Side-chain swaps in a minibinder against CDP-paratose 2-epimerase

The target is CDP-paratose 2-epimerase from Chloroflexota, possibly just one domain of it: MNIEITRKKNNLYRLHDKTIVNASVDDTFNFFSSADNLNFITPPWLRFNIETPRPITMKKNTIIDYKLKLHMISVRWRSLIELWDPPNSFVDKQLIGPYNHWRHLHKIIRLSDKETVVEDIVDYRIPFGFLGRAINYFYVKKDLVKIFSYRKNQIVSYFNN

The starting minibinder is: DEKKVALLVRFMEDYPESFGIFIAQVMQQGNGGSEEEFLKRFLEYLKENPEFRKDYEEFLAAQ

Modelled complex:
């Protein structure tokens, strides 16, 4: 499945992607519970830097502070783990960051003992009315496709090598 | 102001790197906002950033 981004109402957009990995559902979910693995799947040009002191225990209501470099500007991001339901799913939501709204649902779906689907569903909103649609078209959509393409490649590389 | 919005979209298309820096800064400030608020931020950024202003002036001259 290719990365899809569709527009909903009120400048709300949905990114949808699926990735198949050669691992059990438990191993796949456990991959995402490690901060080091979050670094591994984030593009290096974003200079992803987790500021929350280690160790980080992933569970409902965990807050993670980090910085990203977007278009030469360091951007602060605060995420809330809104749902932590191993081995099936988790949700991170923006509390502080560049979007009006950002909610990322991760679904971990068993195909067999050795194959798992990682499904990414991101709902995001950009402010500024009609200008927000232009900002999505020229910058945000392109950025997200690059970010999630990198993420997909790293996940596949980790599990299939 | 529909004309100003259309002009900004064309500037964004022609000067994507310069405009991208501005976009990242405005979005980082976390102001959920109107197009009018965006236009105010744009004018302030022009006053504060000579190289951005030069790019915008070059864009306008080419129109």
């Amino acid at each position: 499945m290719n990365i899809e981004i569709t527009r909903k109402k009120n400048n709300l957009y949905r990114l949808h992607d699926k990735t198949i990995v050669n691992a059990s559902v438990d191993d796949t979910f456990n991959f995402f519970s490690s901060a080091d693995n979050l670094n591994f799947i984030t593009p290096p040009w974003l200079r992803f830097n987790i500021e929350t002191p280690r160790p980080i225990t992933m569970k409902k209501n965990t807050i993670i502070d980090y910085k990203l470099k977007l278009h030469m500007i360091s951007v602060r991001w605060r995420s809330l783990i809104e749902l932590w339901d191993p081995p099936n799913s988790f949700v991170d939501k923006q509390l502080i960051g560049p979007y009006n709204h950002w909610r990322h649902l991760h679904k971990i779906i068993r195909l067999s003992d050795k194959e798992t689907v990682v499904e990414d569903i991101v709902d995001y909103r950009i402010p500024f009315g009609f200008l927000g649609r232009a900002i999505n078209y020229f910058y945000v959509k392109k950025d997200l496709v690059k970010i999630f393409s990198y993420r997909k490649n790293q996940i596949v590389s980790y599990f299939n090598n | 102001d529909e004309k100003k919005v259309a002009l900004l979209v064309r500037f964004m298309e022609d000067y994507p790197e310069s405009f991208g820096i501005f976009i990242a800064q405005v979005m980082q400030q976390g102001n959920g906002g109107s197009e009018e608020e965006f236009l105010k931020r744009f004018l302030e950024y022009l006053k504060e950033n000579p190289e951005f202003r030069k790019d915008y002036e070059e864009f306008l001259a080419a129109q």

All structures and binding outcomes here are computed, and none has been checked by experiment.

Round 1 swaps the binder's isoleucine 21 to proline, and the variant gains predicted affinity. In helix 2, Ile21 touches target Ile73, while Pro21 also reaches His71. Binder Gln28 gains hydrogen bonds to the backbone of target Ser74 and Arg76, although binder Phe19 and Gly20 release target Tyr139 and binder Gln25 leaves Ile73. The rigid ring may reseat the helix. This becomes the reference, the best design so far.

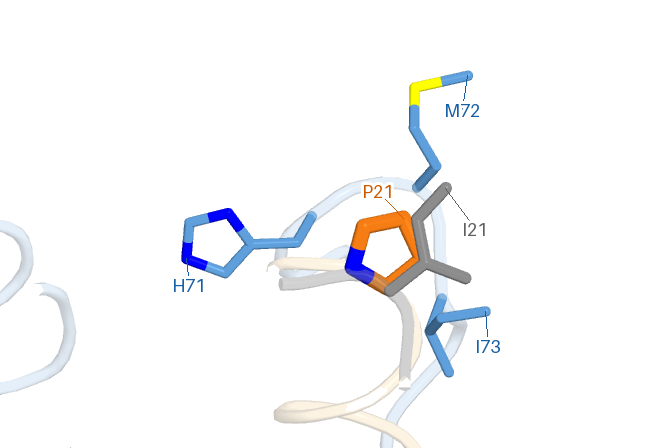
Isoleucine 21 to proline beside target His71, Met72 and Ile73, with the old side chain gray, the new one orange and target residues blue. Throughout, dashed lines are the polar contacts of just the one model drawn; the text goes by what most predictions agree on, which may be fewer bonds.

Round 2 combines glutamate 13 to aspartate with glycine 30 to tryptophan, and the predicted effect on binding is strongly unfavorable. In the reference, Glu13 in helix 1 lies against target Phe138, and loop residue Gly30 grazes target Phe128. The variant has no reliable placement, so contacts cannot say which swap hurts.

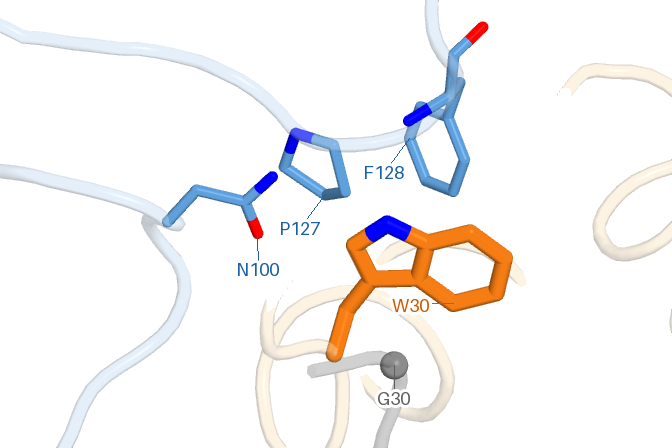
Glycine 30 to tryptophan near target Asn100, Pro127 and Phe128.

In round 3, glycine 33 to histidine plus phenylalanine 38 to tyrosine lowers predicted affinity sharply. Gly33 in the loop normally forms a backbone-to-backbone hydrogen bond with target Phe128, and Phe38 in helix 3 nestles against target Phe128, Leu131 and Ile135. A hydroxyl could be unwelcome in that greasy patch, but with no trustworthy pose this is a guess.

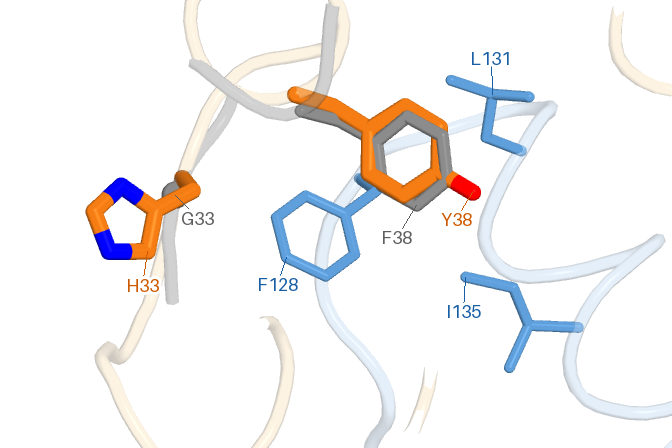
Phenylalanine 38 to tyrosine and glycine 33 to histidine, with target Phe128, Leu131 and Ile135.

Round 4 tries proline 21 to alanine with glycine 33 to asparagine, and computed affinity falls below the reference. Asn33 keeps the backbone bond, adds a hydrogen bond to target Asn100 and touches target Pro127. Ala21, however, loses target His71, while binder Met27 loses target Val140 and Gln28 its bond to target Ser74. The new loop contacts apparently cannot make up for this.

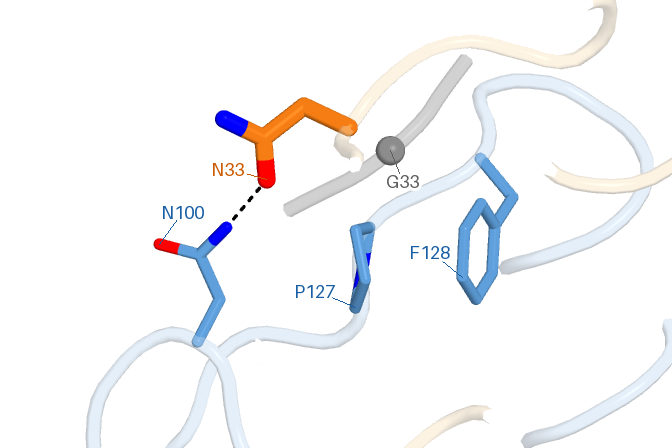
Glycine 33 to asparagine with target Asn100, Pro127 and Phe128.

The round 5 variant, proline 21 to isoleucine with glutamate 35 to histidine, loses a great deal of predicted affinity. Ile21 gives up target His71, and binder Gln28 loses the bonds gained in round 1. Glu35 in helix 3 bonds to the backbone of target Phe130 and Leu131, at the start of a helix where exposed amides suit a carboxylate. His35 turns to target Phe128 instead, so both swaps plausibly contribute.

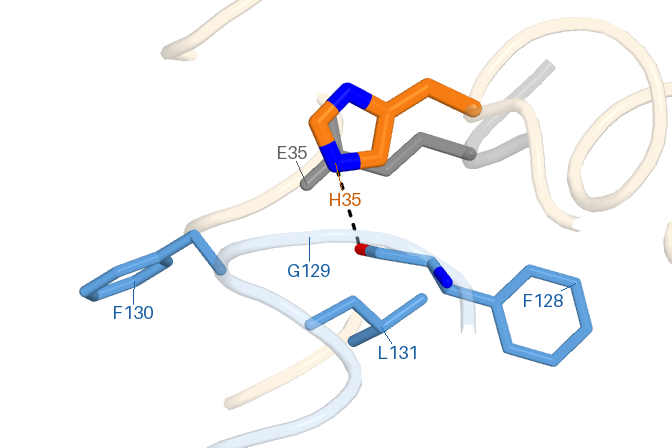
Glutamate 35 to histidine with target Phe128, Gly129, Phe130 and Leu131.

For round 6, proline 16 to glutamate with methionine 27 to valine, the modelled effect is very unfavorable. Glu16 keeps proline's backbone bond to target Tyr139, packs against it and Phe138, and forms a salt bridge with Lys142. But where Met27 spans target Pro98, Tyr99, Ile126 and Val140, the short valine reaches only Pro98. Losing that hydrophobic reach probably outweighs the charge pair.

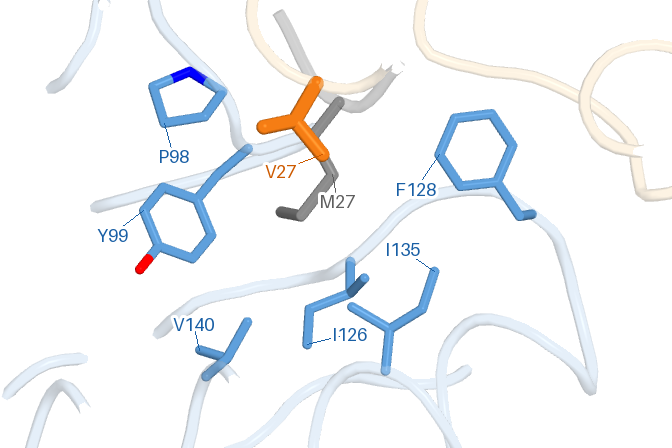
Methionine 27 to valine with target Pro98, Tyr99, Ile126, Phe128, Ile135 and Val140.

Round 7 swaps asparagine 31 to arginine, which leaves predicted affinity about unchanged. Either side chain at this loop position only brushes target Asn100, so the reference keeps Asn31.

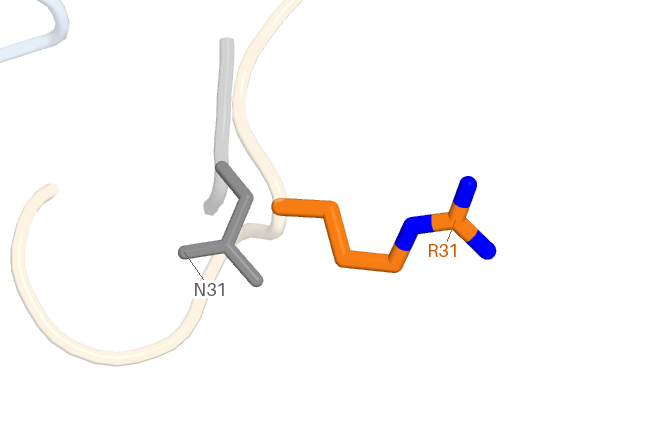
Asparagine 31 to arginine, with no target residue near enough to draw.

Round 8 pairs alanine 24 to leucine with glutamate 35 to isoleucine, and computed affinity decreases. Leu24 in helix 2 adds target His71 and Val75 to alanine's Leu70 and Ile73. Ile35, though, has no side-chain oxygen to bond with the backbone of target Phe130 and Leu131, which is a likely cost. Binder Val5, Ile23 and Met27 also lose some packing.

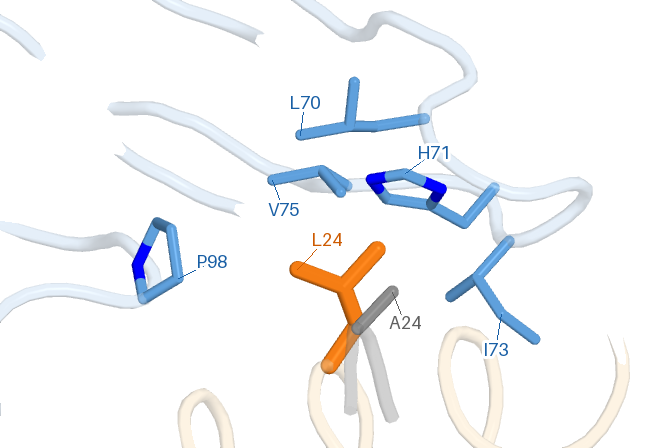
Alanine 24 to leucine with target Leu70, His71, Ile73, Val75 and Pro98.

With valine 9 to alanine and proline 21 to alanine, the round 9 variant loses much of its predicted affinity. Val9 in helix 1 rests on target Ala134 and Pro21 on target His71 and Ile73, whereas the alanines hardly reach them. Binder Met27 again loses target Val140. Trimming both sites seems to loosen the fit.

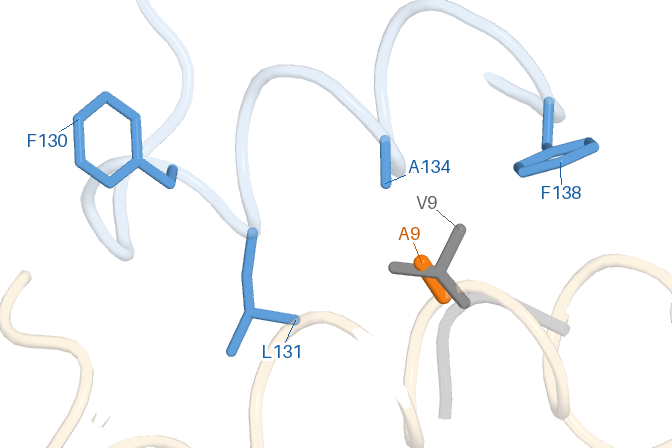
Valine 9 to alanine with target Phe130, Leu131, Ala134 and Phe138.

Round 10 brings glutamine 28 to methionine and asparagine 31 to arginine, with a favorable predicted effect. Met28 gives up glutamine's hydrogen bonds but extends its packing from target Val75 to Gly97 and Pro98. Arg31 now touches Pro98 and makes a backbone hydrogen bond with target Asn100. Since arginine alone did little in round 7, the hydrophobic methionine is the likelier cause, though the two may cooperate. Both enter the reference.

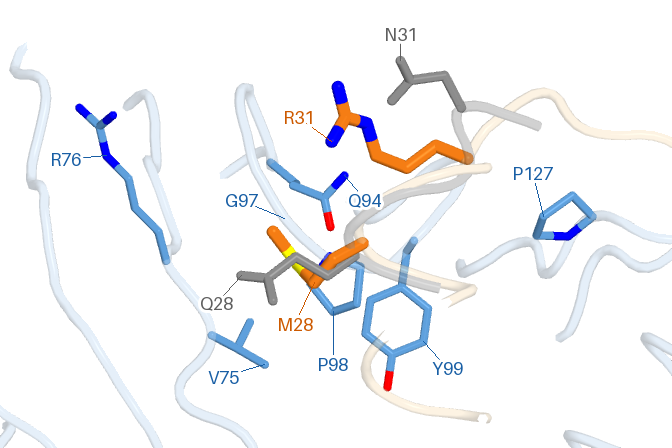
Glutamine 28 to methionine and asparagine 31 to arginine, with target Val75, Arg76, Gln94, Gly97, Pro98, Tyr99 and Pro127.

In round 11, isoleucine 23 to valine plus alanine 24 to isoleucine raises predicted affinity. Val23 holds the same target Ile135 and Tyr139 as before, and Ile24 adds target His71 to Leu70 and Ile73. Binder Gly20 regains its backbone bond to Tyr139, and Gln25 returns to Ile73. Shifting bulk between these neighbors may seat helix 2 more snugly, though their shares cannot be separated. The reference takes both.

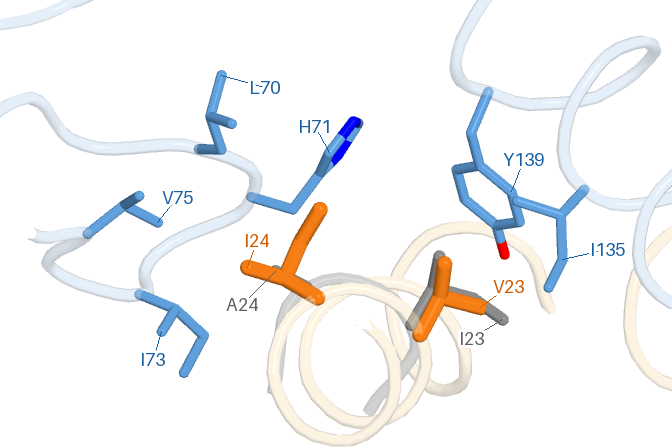
Alanine 24 to isoleucine and isoleucine 23 to valine, with target Leu70, His71, Ile73, Val75, Ile135 and Tyr139.

Round 12 tests methionine 12 to arginine with methionine 28 to asparagine, and computed affinity drops far below the reference. Met12 in helix 1 fits among target Ala134, Ile135, Phe138 and Tyr139, and Met28 covers target Val75, Gly97 and Pro98. No dependable pose emerges, but polar groups would be expected to suit both patches poorly.

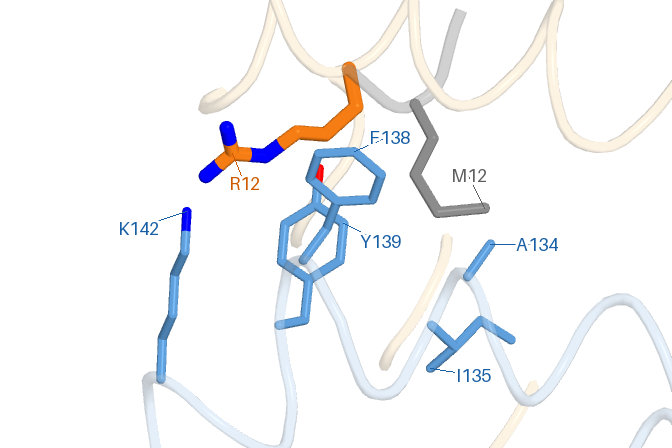
Methionine 12 to arginine with target Ala134, Ile135, Phe138, Tyr139 and Lys142.

The round 13 variant, arginine 31 to glutamate with phenylalanine 38 to tryptophan, suffers a large predicted loss. Arg31 bonds to the backbone of target Leu95 in the current reference, and Glu31 does not. Trp38 keeps target Phe128 and Leu131 but misses Ile135, suggesting that the larger ring fits badly. The new negative charge could also matter.

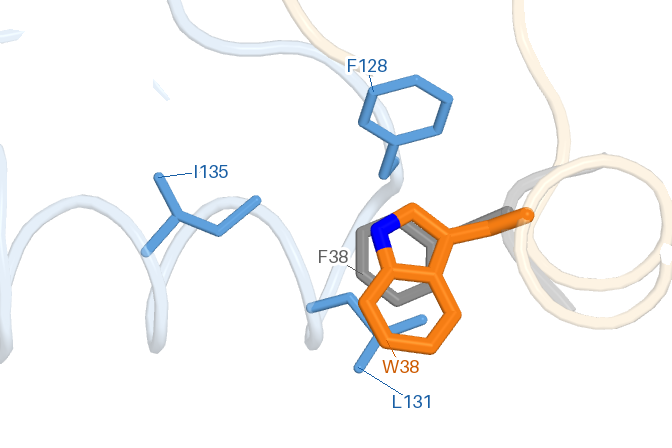
Phenylalanine 38 to tryptophan with target Phe128, Leu131 and Ile135.

For round 14, proline 21 to aspartate with serine 34 to glutamine, the modelled effect is heavily unfavorable. Pro21 now touches only target Ile73, while Asp21 also hydrogen bonds to target His71 and the Met72 backbone. Position 34 skims target Phe128 either way, and binder Ile24 loses His71. The contacts don't explain so large a drop, though partly burying a charge may be costly.

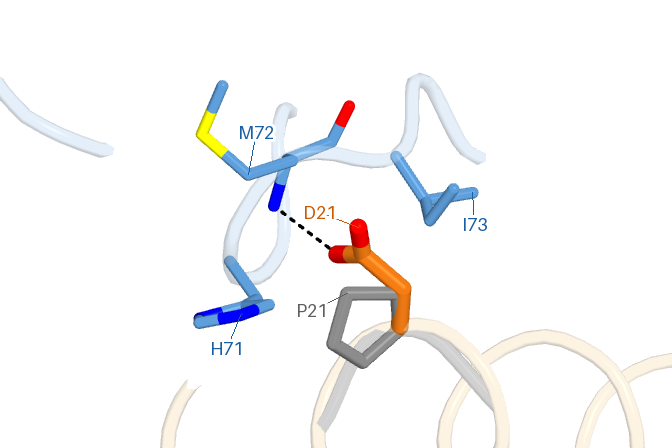
Proline 21 to aspartate with target His71, Met72 and Ile73.

In round 15, glutamate 13 to lysine plus glutamate 35 to aspartate keeps predicted affinity roughly level. Lys13 lies on target Phe138 as glutamate does. Asp35 bonds to the backbone of target Gly129, Phe130 and Leu131, where Glu35 currently bonds only to Phe130, but binder Met12 and Met27 shed some packing. Either acid seems able to cap this target helix. Neither swap is kept.

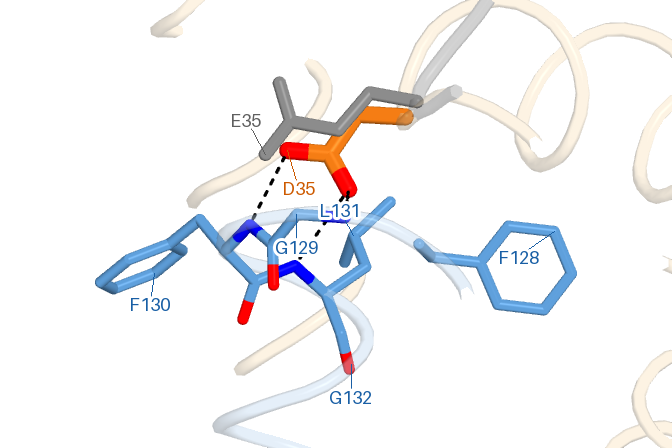
Glutamate 35 to aspartate with target Phe128, Gly129, Phe130, Leu131 and Gly132.

Round 16 swaps glycine 32 to leucine, and computed affinity about matches the reference. Gly32 in the loop barely meets target Asn100 and Pro127, and leucine finds no lasting partner, so glycine stays.

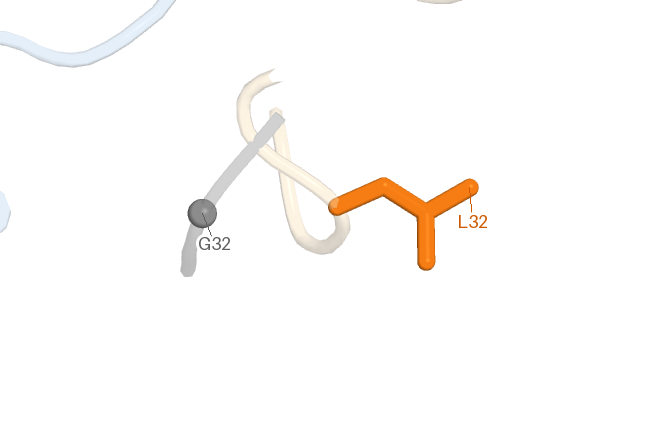
Glycine 32 to leucine, with the old binder overlaid on the new pose and no target residue near enough to draw.

The round 17 variant, leucine 8 to tryptophan with isoleucine 24 to leucine, loses predicted affinity by a wide margin. Trp8 in helix 1 presses on target Leu131, which Leu8 only grazes, and Leu24 adds target Val75 and Pro98. Meanwhile binder Val9 loses target Phe130, and Met27 loses target Ile126 and Val140. Either swap might be wedging its neighbors away from the surface.

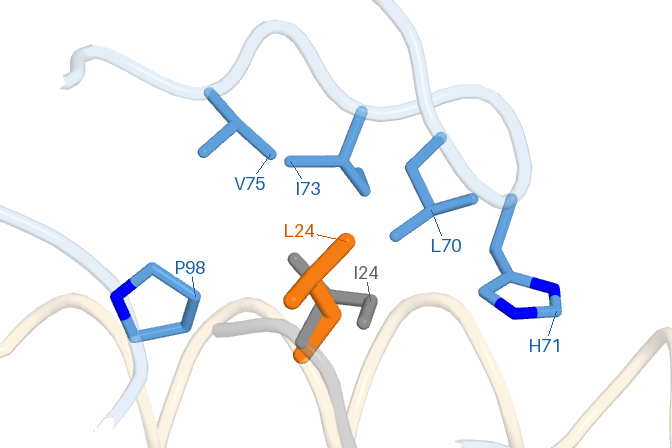
Isoleucine 24 to leucine with target Leu70, His71, Ile73, Val75 and Pro98.

Round 18 combines proline 16 to methionine with arginine 31 to methionine, and the predicted effect is essentially nil. Met16 keeps the backbone bond to target Tyr139 and adds packing on Phe138, while Met31 loses the bond to target Leu95. The changes may cancel or both be minor, and the reference stands.

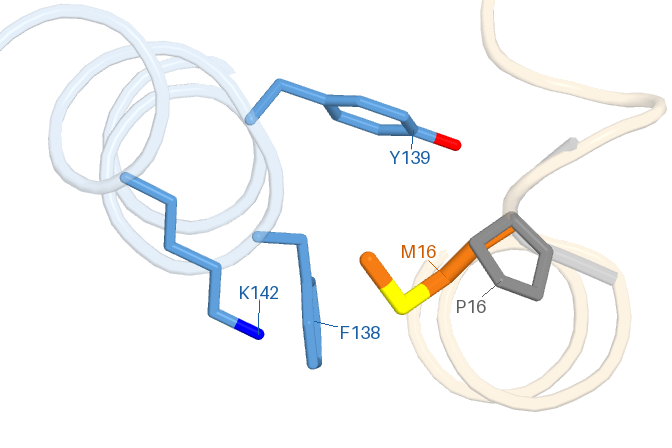
Proline 16 to methionine with target Phe138, Tyr139 and Lys142.

In round 19, arginine 31 to lysine plus phenylalanine 38 to methionine leaves predicted affinity much the same. Lys31 trades target Leu95 for hydrogen bonds with Gly97 and Asn100. Met38 reaches the same target Phe128, Leu131 and Ile135 as phenylalanine, so an aromatic ring appears optional. Neither swap is carried forward.

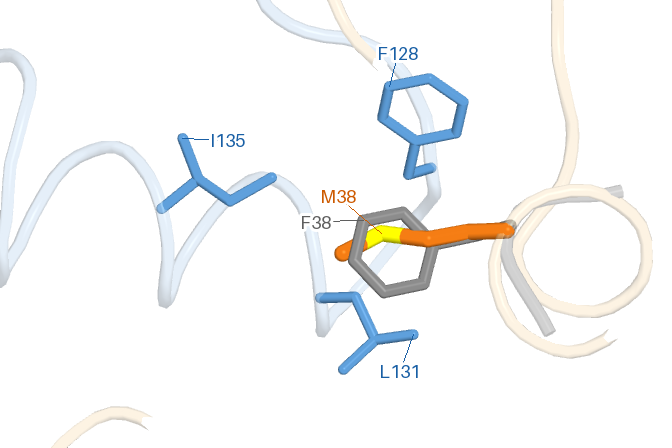
Phenylalanine 38 to methionine with target Phe128, Leu131 and Ile135.

The best design overall is therefore the one from round 11, carrying Pro21, Val23, Ile24, Met28 and Arg31. It has a confidently modelled interface and is predicted to bind far better than the start.

Its sequence is: DEKKVALLVRFMEDYPESFGPFVIQVMMQGRGGSEEEFLKRFLEYLKENPEFRKDYEEFLAAQ

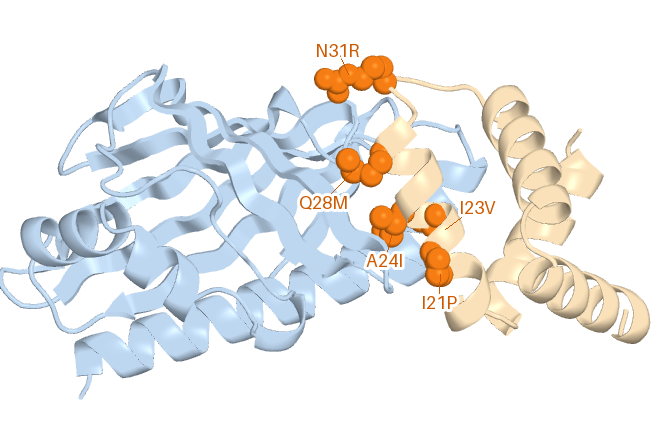
The final complex, with the target pale blue, the binder pale orange and side chains that differ from the start as orange spheres.

For this target, the predictions favor closely fitted hydrophobic packing. Against the target's strands and neighboring loops, they favor binder Pro21 and Ile24 around Ile73, and long, flexible methionines at 27 and 28 around Pro98. Against the helical stretch from Phe130 to Val140, they favor binder Val9, Met12, Val23 and either phenylalanine or methionine at 38. The polar links to preserve are an acid at binder position 35 capping that helix and the backbone bonds to target Phe128 and Tyr139. Binder positions 13, 16, 31 and 32 look more tolerant.

Most swaps come in pairs, so individual blame is uncertain. Still, the predictions argue against shortening or adding polarity to the hydrophobic anchors, enlarging the ring at 38, removing the acid at 35, and accepting new contacts that come at the expense of binder Met27's reach to target Val140.